Biochemist: What surface of the target does this nanobody cover?

Structural biologist: The target is the regulatory protein RecX from Anaerolineae, and the modelled site is mostly helical, mixing charged, polar and nonpolar side chains. All structures here are computer-generated, and effects on binding are predicted from them rather than measured.

Biochemist: The target sequence is: MLQSKKRVADAIDYLQEQATLDAAYRRDDDIVHYEKIILVLKRMGYRRAVAYLKTEAAIWRAMKRKQEYDLYRVVLNMVLPPK

The starting nanobody is: QVQLQESGGGLVQAGGSLRLSCAASGRTSSNYAMGWFRQAPGKEREFVAAVFLRSGSTYYADSVKGRFTISRDNAKNTVFLQMNSLKPEDTAVYYCAGASRNRRGLRPDSADYWGKGTQVTVSS

Here is the predicted structure of the unmutated complex.
């Protein structure tokens, strides 16, 4: 699973960059979602992290919260194998 | 500890160009991002540009996109801000800022490291 570890590391870098930019623009409320996902990716194993991301995406989609849904979808696309 | 030293500020006519440099020294191995903020008199410090040192990704405030370019040297200890097509509203003190992996980020009021600032004055 060396390639999954690289995909997860790239996703974490992406989320850290987005959080850093939101802080630079004083958008502190937006960074909580990035930090939560980073913690999941660092602490859970790959299968559990993917299951968590899929569950969260489904919840936010059902709540019609497009911004949050799109975040989880982007992260999923980064960590899952290419089609 | 990281020390940041800006240089390259000065007086320039509108439409002109200026290049700022920011040299980082000390324990630079944990540097994650470097960037530029600016503050005009009576205004809040605002974001200008950033580069992420691992990915090389660059980001700009909308007010400077297409006119300013952030770059770095091969050793990644010095960042540059090339400022073209300068306008009087670009007049400000420009601060170099740095962030380590400790999650402070590049906040306008609390970045992990700040330079002393360099004055840029754009005259008509």
């Amino acid at each position: 699973m060396l390639q999954s570890k690289k995909r997860v590391a790239d996703a974490i870098d992406y989320l850290q960059e987005q959080a850093t930019l939101d802080a630079a623009y004083r958008r502190d409320d937006d960074i909580v979602h990035y930090e939560k996902i980073i913690l999941v990716l660092k602490r859970m194993g790959y299968r559990r992290a993917v299951a968590y991301l899929k569950t969260e995406a489904a919840i936010w989609r059902a709540m019609k919260r497009k911004q949050e849904y799109d975040l989880y979808r982007v992260v999923l696309n980064m960590v899952l194998p290419p089609k | 500890q990281v020390q940041l030293q800006e240089s390259g500020g000065g007086l320039v006519q509108a439409g002109g160009s200026l290049r700022l440099s920011c040299a980082a020294s000390g324990r630079t191995s944990s540097n994650y991002a470097m960037g530029w903020f600016r503050q005009a008199p009576g205004k809040e410090r605002e974001f200008v540009a950033a580069v992420f040192l691992r990915s090389g990704s660059t980001y700009y405030a909308d007010s400077v996109k297409g006119r300013f370019t952030i770059s770095r040297d091969n050793a990644k200890n010095t960042v540059f801000l090339q400022m073209n097509s300068l306008k009087p509203e670009d007049t400000a003190v420009y601060y170099c800022a740095g962030a380590s992996r400790n999650r402070r980020g590049l906040r306008p009021d609390s970045a992990d490291y700040w330079g002393k600032g360099t004055q840029v004055t754009v005259s008509s």

Numbering runs sequentially along each chain, with no antibody scheme. Each mutant is made from and compared with the best design so far, the template. What does Phe52→Arg in CDR2 do?

Structural biologist: Predicted affinity is lower. A charge replaces an aromatic ring, but neither design is placed reliably on RecX, so contacts cannot explain it.

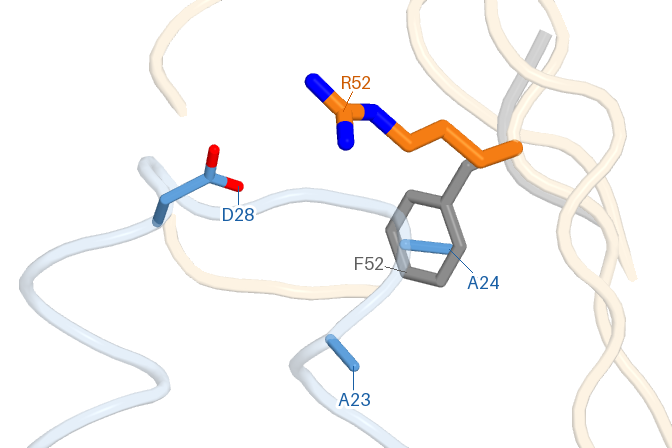
Phe52→Arg near target Ala23, Ala24 and Asp28, with the old binder overlaid on the new pose; close-ups show old side chains gray, new ones orange and target residues blue. Here and below, any dashes link polar atoms that lie close in one sampled model; a bond that most other predictions lack is treated as absent in the text.

Biochemist: And Arg54→Asn/Pro108→Lys, in CDR2 and CDR3?

Structural biologist: This also lowers predicted affinity. One loop loses a positive charge and the other gains one, but the binding geometry remains uncertain.

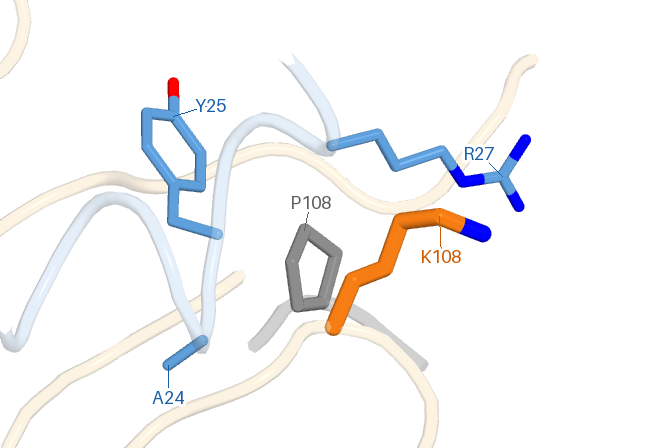
Pro108→Lys near target Ala24, Tyr25 and Arg27, with the old binder overlaid on the new pose.

Biochemist: What about Phe52→Asn/Ser55→His, both in CDR2?

Structural biologist: Again predicted affinity is lower, with no dependable contacts to interpret. The starting design remains the template.

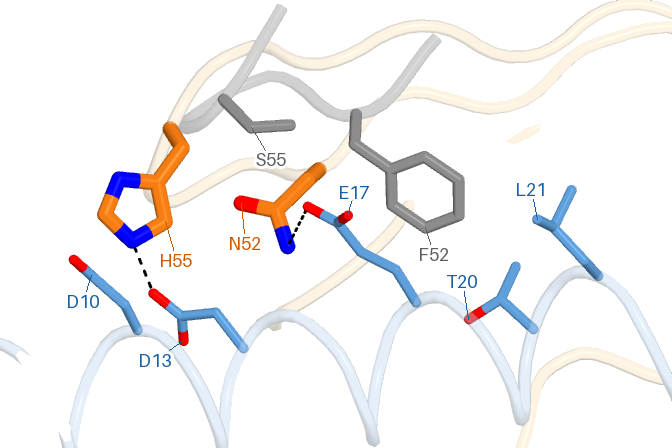
Phe52→Asn/Ser55→His near target Asp13, Glu17, Thr20 and Leu21.

Biochemist: How does Tyr32→Phe/Tyr59→His, in CDR1 and CDR2, fare?

Structural biologist: Predicted affinity is far higher, and this becomes the template. The nanobody now adopts a well-defined position. Its Phe32, lacking tyrosine's hydroxyl, rests against target Gln16 and Glu17. The smaller His59 ring contacts target Leu21 and Tyr25 and hydrogen-bonds to the latter. Both rings plausibly fit better, but neither edit can be credited alone.

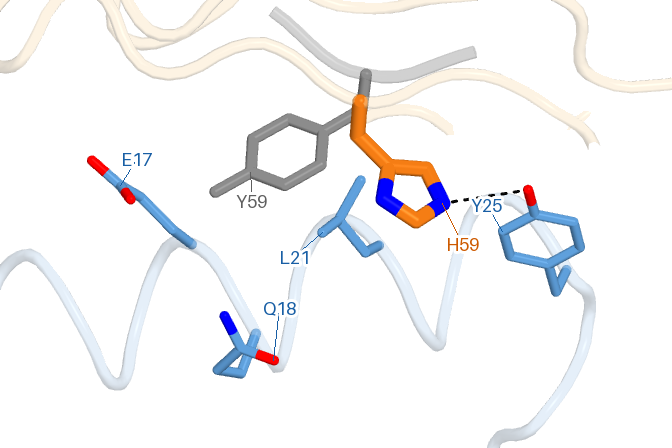
Tyr59→His near target Glu17, Gln18, Leu21 and Tyr25.

Biochemist: What follows from Phe52→Met/Arg107→Lys, in CDR2 and CDR3?

Structural biologist: Much lower predicted affinity. In the template, Phe52 lies against target Glu17, Thr20 and Leu21, while Arg107 touches target Ala23 and forms a salt bridge with Asp28. Although the edits preserve hydrophobicity and charge, the mutant has no reliable placement.

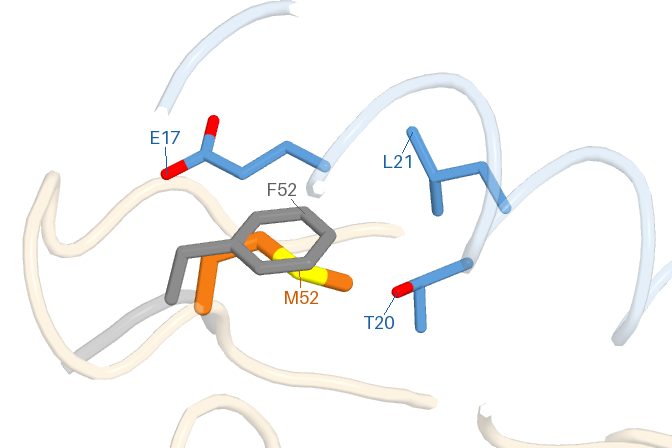
Phe52→Met near target Glu17, Thr20 and Leu21.

Biochemist: And Arg54→Lys/Asp109→Thr, in the same two loops?

Structural biologist: Predicted affinity is lower. Lys54 keeps arginine's salt bridge to target Asp13, but neutral Thr109 loses aspartate's bridge to target Arg26 and finds no lasting partner. That loss may be responsible, though the pair leaves it unproven.

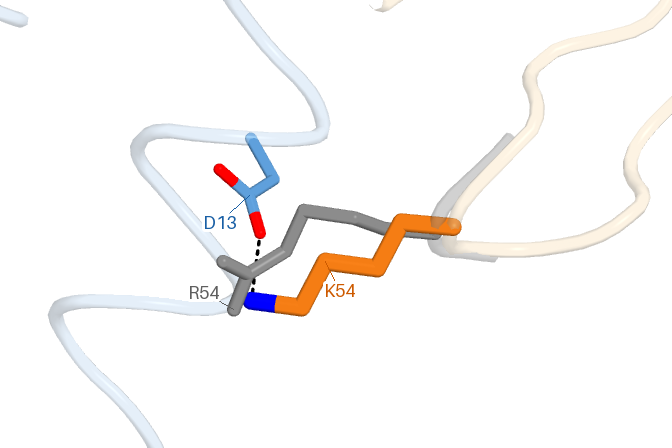
Arg54→Lys near target Asp13.

Biochemist: What does Phe52→His/Ser55→Thr give?

Structural biologist: A far lower predicted affinity. The template has Phe52's packing and a hydrogen bond from Ser55 to target Glu17. With a smaller, polar ring and an added methyl group, the mutant's position is too uncertain to trace either contact.

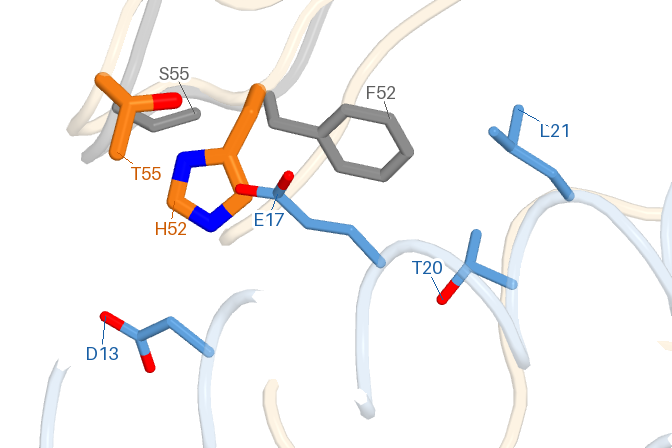
Phe52→His/Ser55→Thr overlaid on the template's pose, near target Asp13, Glu17, Thr20 and Leu21.

Biochemist: How about Phe52→Tyr/Pro108→Gly?

Structural biologist: Predicted affinity is much lower, and no clear binding geometry emerges. The template's Pro108 sits against target Ala24 and Arg26. Glycine removes that ring and may loosen CDR3, but its effect is entangled with tyrosine's.

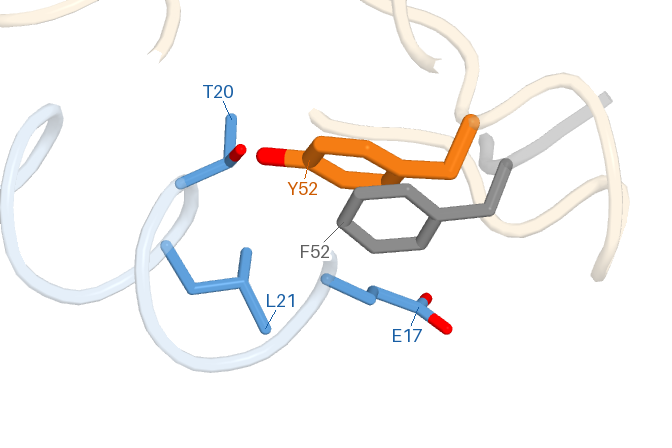
Phe52→Tyr near target Glu17, Thr20 and Leu21.

Biochemist: And Phe52→Trp/Leu106→Ile, in CDR2 and CDR3?

Structural biologist: The pair comes out far lower in predicted affinity. Trp52 still meets target Glu17, Thr20 and Leu21, and Ile106, like leucine, meets Thr20. Elsewhere, binder Asp109 loses its bridge to target Arg26. The new shapes may strain the fit, but the contacts hardly explain so large a drop.

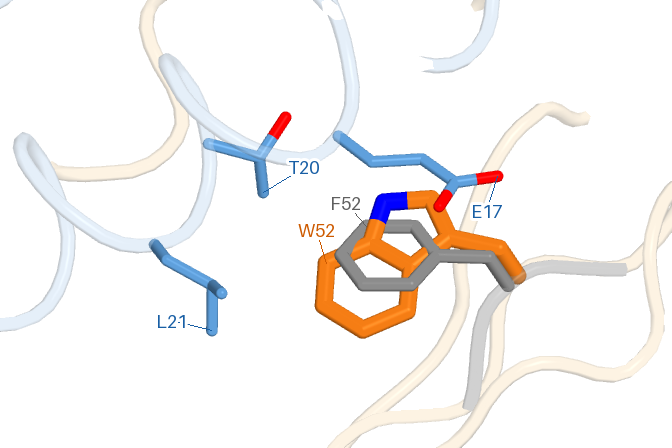
Phe52→Trp near target Glu17, Thr20 and Leu21.

Biochemist: What does Phe52→Tyr do alone?

Structural biologist: It sharply lowers predicted affinity and leaves the nanobody's placement unresolved. Only a hydroxyl is added, suggesting that the ring's seat on target Glu17, Thr20 and Leu21 has little room for a polar tip.

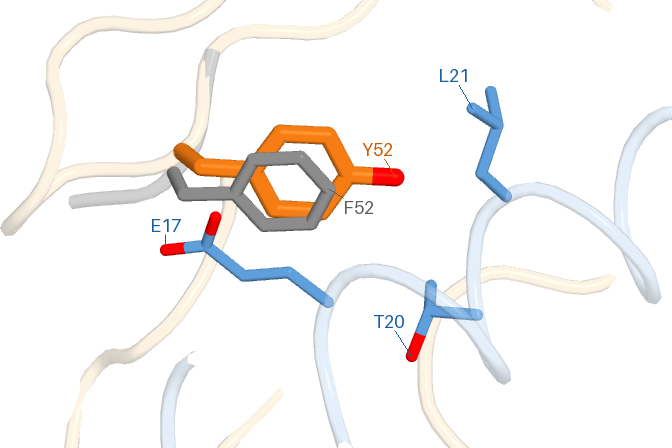
Phe52→Tyr beside target Glu17, Thr20 and Leu21.

Biochemist: And Ser55→Pro?

Structural biologist: Predicted affinity is essentially unchanged, and the template stays. Proline cannot make serine's hydrogen bond to target Glu17, but binder Ser57 supplies one, and binder Arg54 switches its salt bridge from target Asp13 to Glu17. This may compensate, even though the bridge to target Arg26 also disappears.

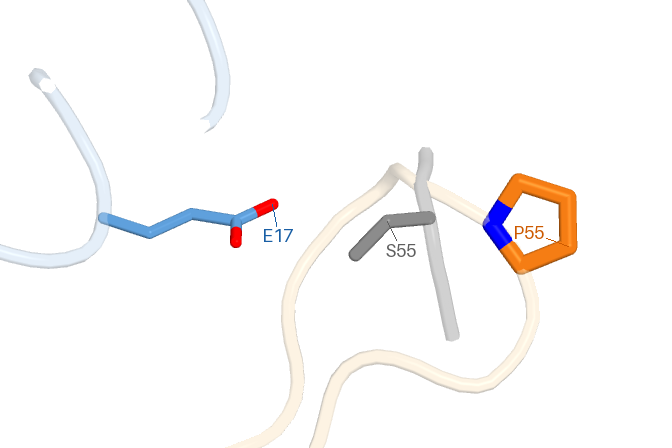
Ser55→Pro near target Glu17.

Biochemist: What about Phe52→Arg on this template?

Structural biologist: Predicted affinity is far lower, with no trustworthy pose. Although target Glu17 offers an opposite charge, flexible arginine probably cannot replace a flat, nonpolar ring against target Thr20 and Leu21.

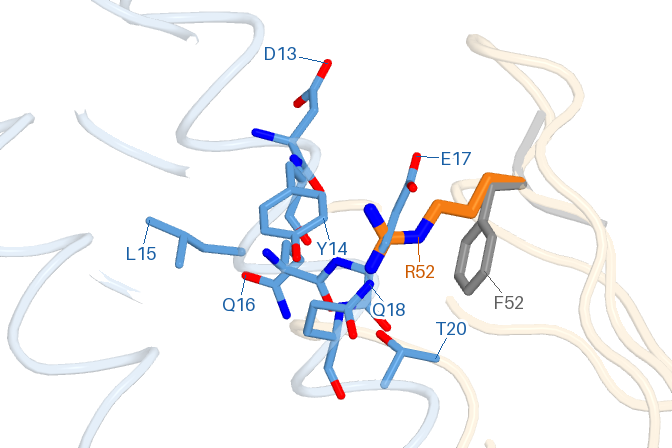
Phe52→Arg overlaid on the template's pose, near target Asp13, Gln16, Glu17 and Thr20.

Biochemist: How does Ser55→Val/Arg107→Leu fare?

Structural biologist: Its predicted affinity is lower. Val55, having no hydroxyl, only grazes target Glu17. Leu107 gives up target Ala23 and Asp28 for Gln16, Ala19, Tyr34, Glu35 and Ile38. Binder Ser110 gains contact with target Ala23 and Ala24, but binder Leu106 and Pro108 lose their packing. CDR3 appears to rearrange, perhaps sacrificing more than it gains.

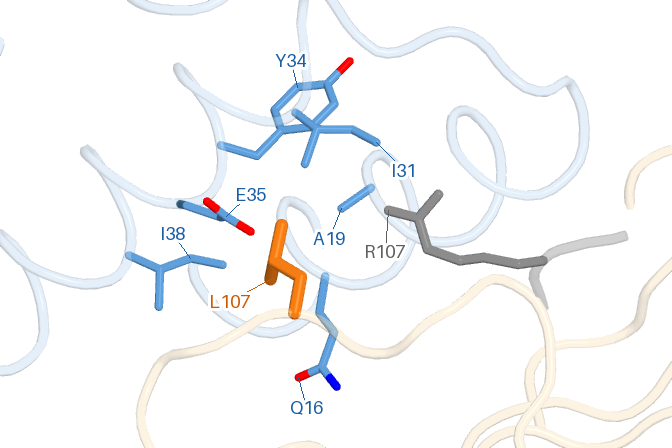
Arg107→Leu near target Gln16, Ala19, Tyr34, Glu35 and Ile38, with the old binder overlaid on the new pose.

Biochemist: And Asn102→Trp in CDR3?

Structural biologist: Predicted affinity is higher, making this the template. Asparagine only brushes target Gln16 and Lys42. Tryptophan spreads across target Gln16, Ala19, Ile31, Tyr34, Glu35 and Ile38, with a backbone hydrogen bond to Thr20. Its broad ring probably helps by burying helical surface. Binder Phe47 also gains packing with target Leu21, Arg54 a hydrogen bond to target Gln16, and Arg103 a salt bridge to target Glu35, while the bridge to target Arg26 is lost.

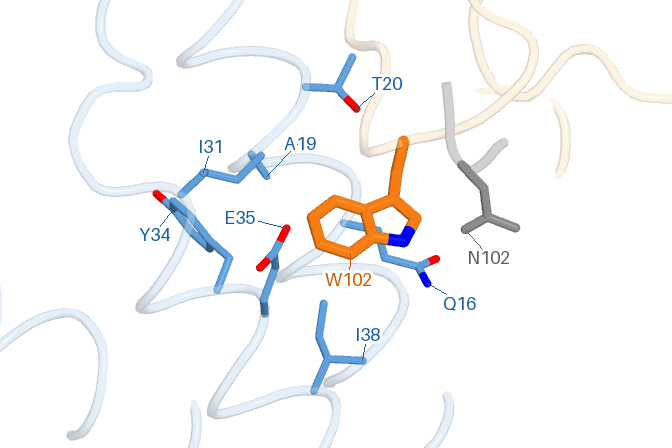
Asn102→Trp near target Gln16, Ala19, Thr20, Ile31, Tyr34, Glu35 and Ile38, with the old binder overlaid on the new pose.

Biochemist: What does Gly105→Phe/Pro108→Tyr do in that loop?

Structural biologist: It leaves predicted affinity much lower. Gly105 skims target Thr20 and Ala23, and Phe105 does settle against Thr20. However, Tyr108 loses proline's hold on target Ala24 and Arg26, Trp102 leaves target Ile31, and Leu106 leaves target Thr20. Two bulky rings may distort a loop shaped by glycine and proline.

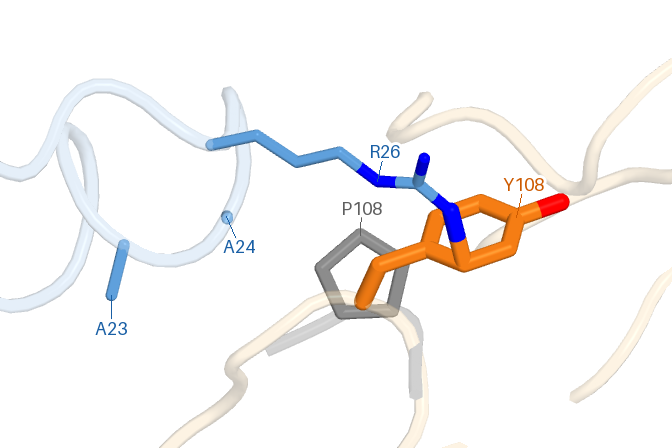
Pro108→Tyr near target Ala23, Ala24 and Arg26.

Biochemist: And Ser55→Thr/Arg107→Asn?

Structural biologist: This mutant has higher predicted affinity, and both edits carry forward. Thr55 keeps the hydrogen bond to target Glu17 and, with its extra methyl, adds packing against Asp13. The shorter, neutral Asn107 stays on target Ala23 without bridging to Asp28. Binder Phe32 loses contact with target Glu17, but binder Ser57 hydrogen-bonds to it, and Asp109 regains target Arg26. Either edit, or both, could supply the benefit.

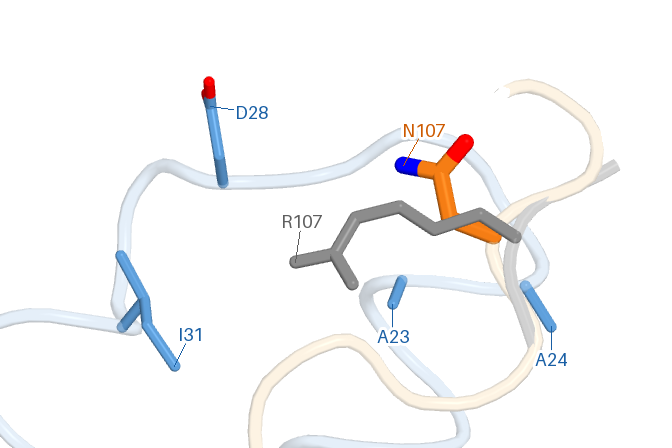
Arg107→Asn near target Ala23, Ala24, Asp28 and Ile31.

Biochemist: What about Phe52→His/Asp109→Trp?

Structural biologist: Predicted affinity is far lower, and the complex becomes ill-defined. The edits remove both the nonpolar ring on target Glu17, Thr20 and Leu21 and a charge paired with target Arg26, so both may contribute.

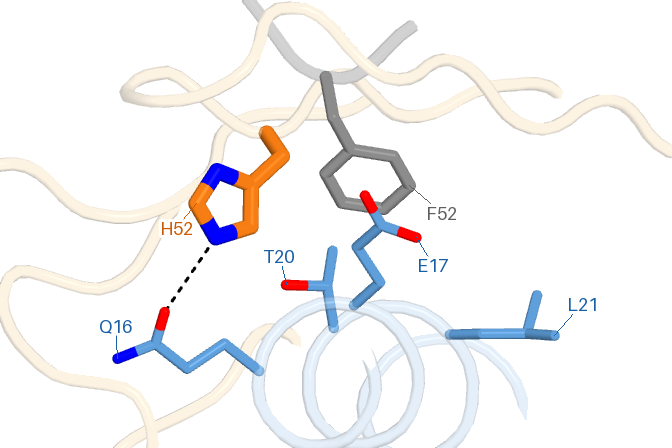
Phe52→His near target Gln16, Glu17, Thr20 and Leu21.

Biochemist: How does Trp102→Thr/Gly105→His turn out?

Structural biologist: Lower in predicted affinity. Neither new residue holds a contact, whereas Trp102 covers target Gln16, Ala19, Glu35 and Ile38 and Gly105 lightly touches the helix. New contacts from binder Phe32, Arg104 and the Leu106 backbone, to target Glu17, Gln16 and Ala24 respectively, apparently cannot compensate.

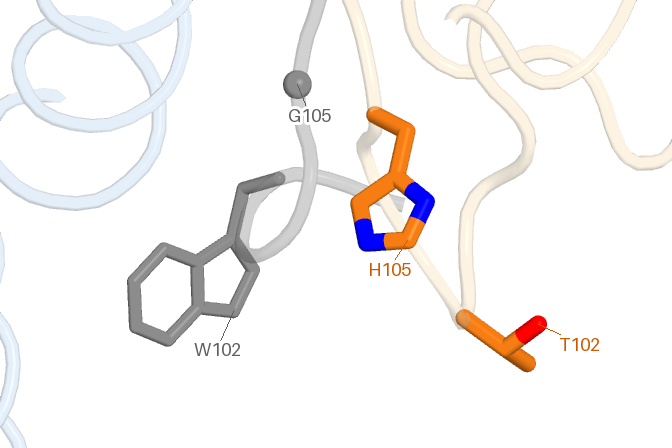
Trp102→Thr/Gly105→His, with the old binder overlaid on the new pose and no target residue close enough to draw.

Biochemist: And Pro108→Val?

Structural biologist: Valine lowers predicted affinity. It keeps proline's contact with target Arg26 but loses Ala24, suggesting that proline's ring shape or backbone restraint matters beyond hydrophobicity.

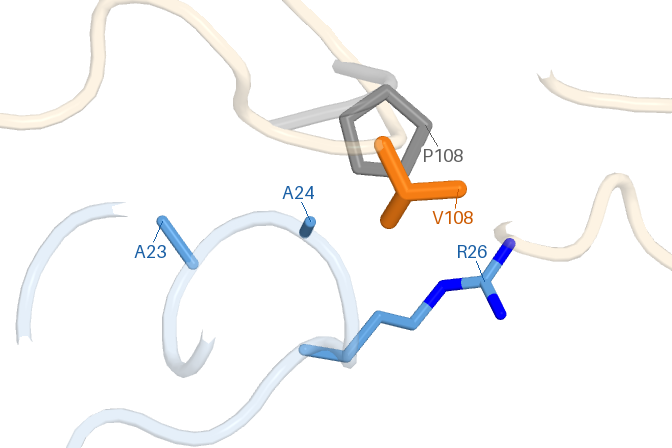
Pro108→Val near target Ala23, Ala24 and Arg26.

Biochemist: Which design is best overall?

Structural biologist: The one carrying Tyr32→Phe/Ser55→Thr/Tyr59→His/Asn102→Trp/Arg107→Asn. It has a confidently modelled interface and far higher predicted affinity than the start. Its sequence is: QVQLQESGGGLVQAGGSLRLSCAASGRTSSNFAMGWFRQAPGKEREFVAAVFLRTGSTHYADSVKGRFTISRDNAKNTVFLQMNSLKPEDTAVYYCAGASRWRRGLNPDSADYWGKGTQVTVSS

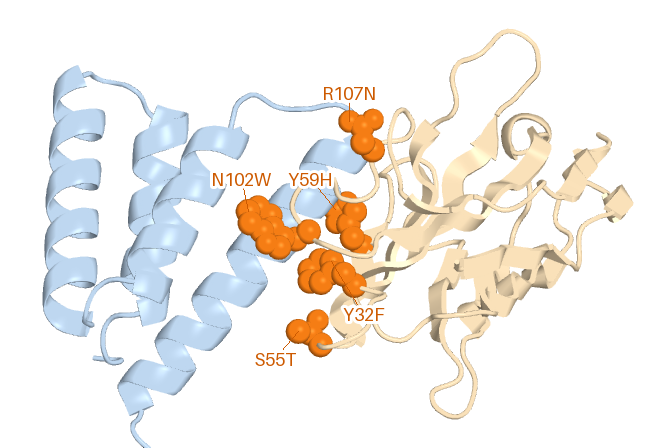
The whole final complex, with the target pale blue, the binder pale orange and side chains that differ from the start as orange spheres.

Biochemist: So what does this target want from a binder?

Structural biologist: The predictions favor well-fitted rings along its helices: binder Phe52 on target Glu17, Thr20 and Leu21, and a broad Trp102 over target Gln16, Ala19, Glu35 and Ile38. Binder Phe32 and His59 are favored as a pair, the first on target Gln16 and Thr20, the second on Leu21 and Tyr25.

Around them, the favored design offers hydroxyls at binder positions 55 and 57 to target Glu17, a positive charge at 54 to target Asp13, and acids at 109 and framework position 44 to target Arg26. Binder Leu106, Asn107 and Pro108 cover target Thr20, Ala23 and Ala24, with framework Phe37 and Phe47 also meeting Ala24.

The predictions argue against replacing binder Phe52, even with tyrosine, against exchanging Pro108, and against adding bulk at 105 and 108 together. Individual salt bridges seem more negotiable, since predicted affinity can rise while one is lost.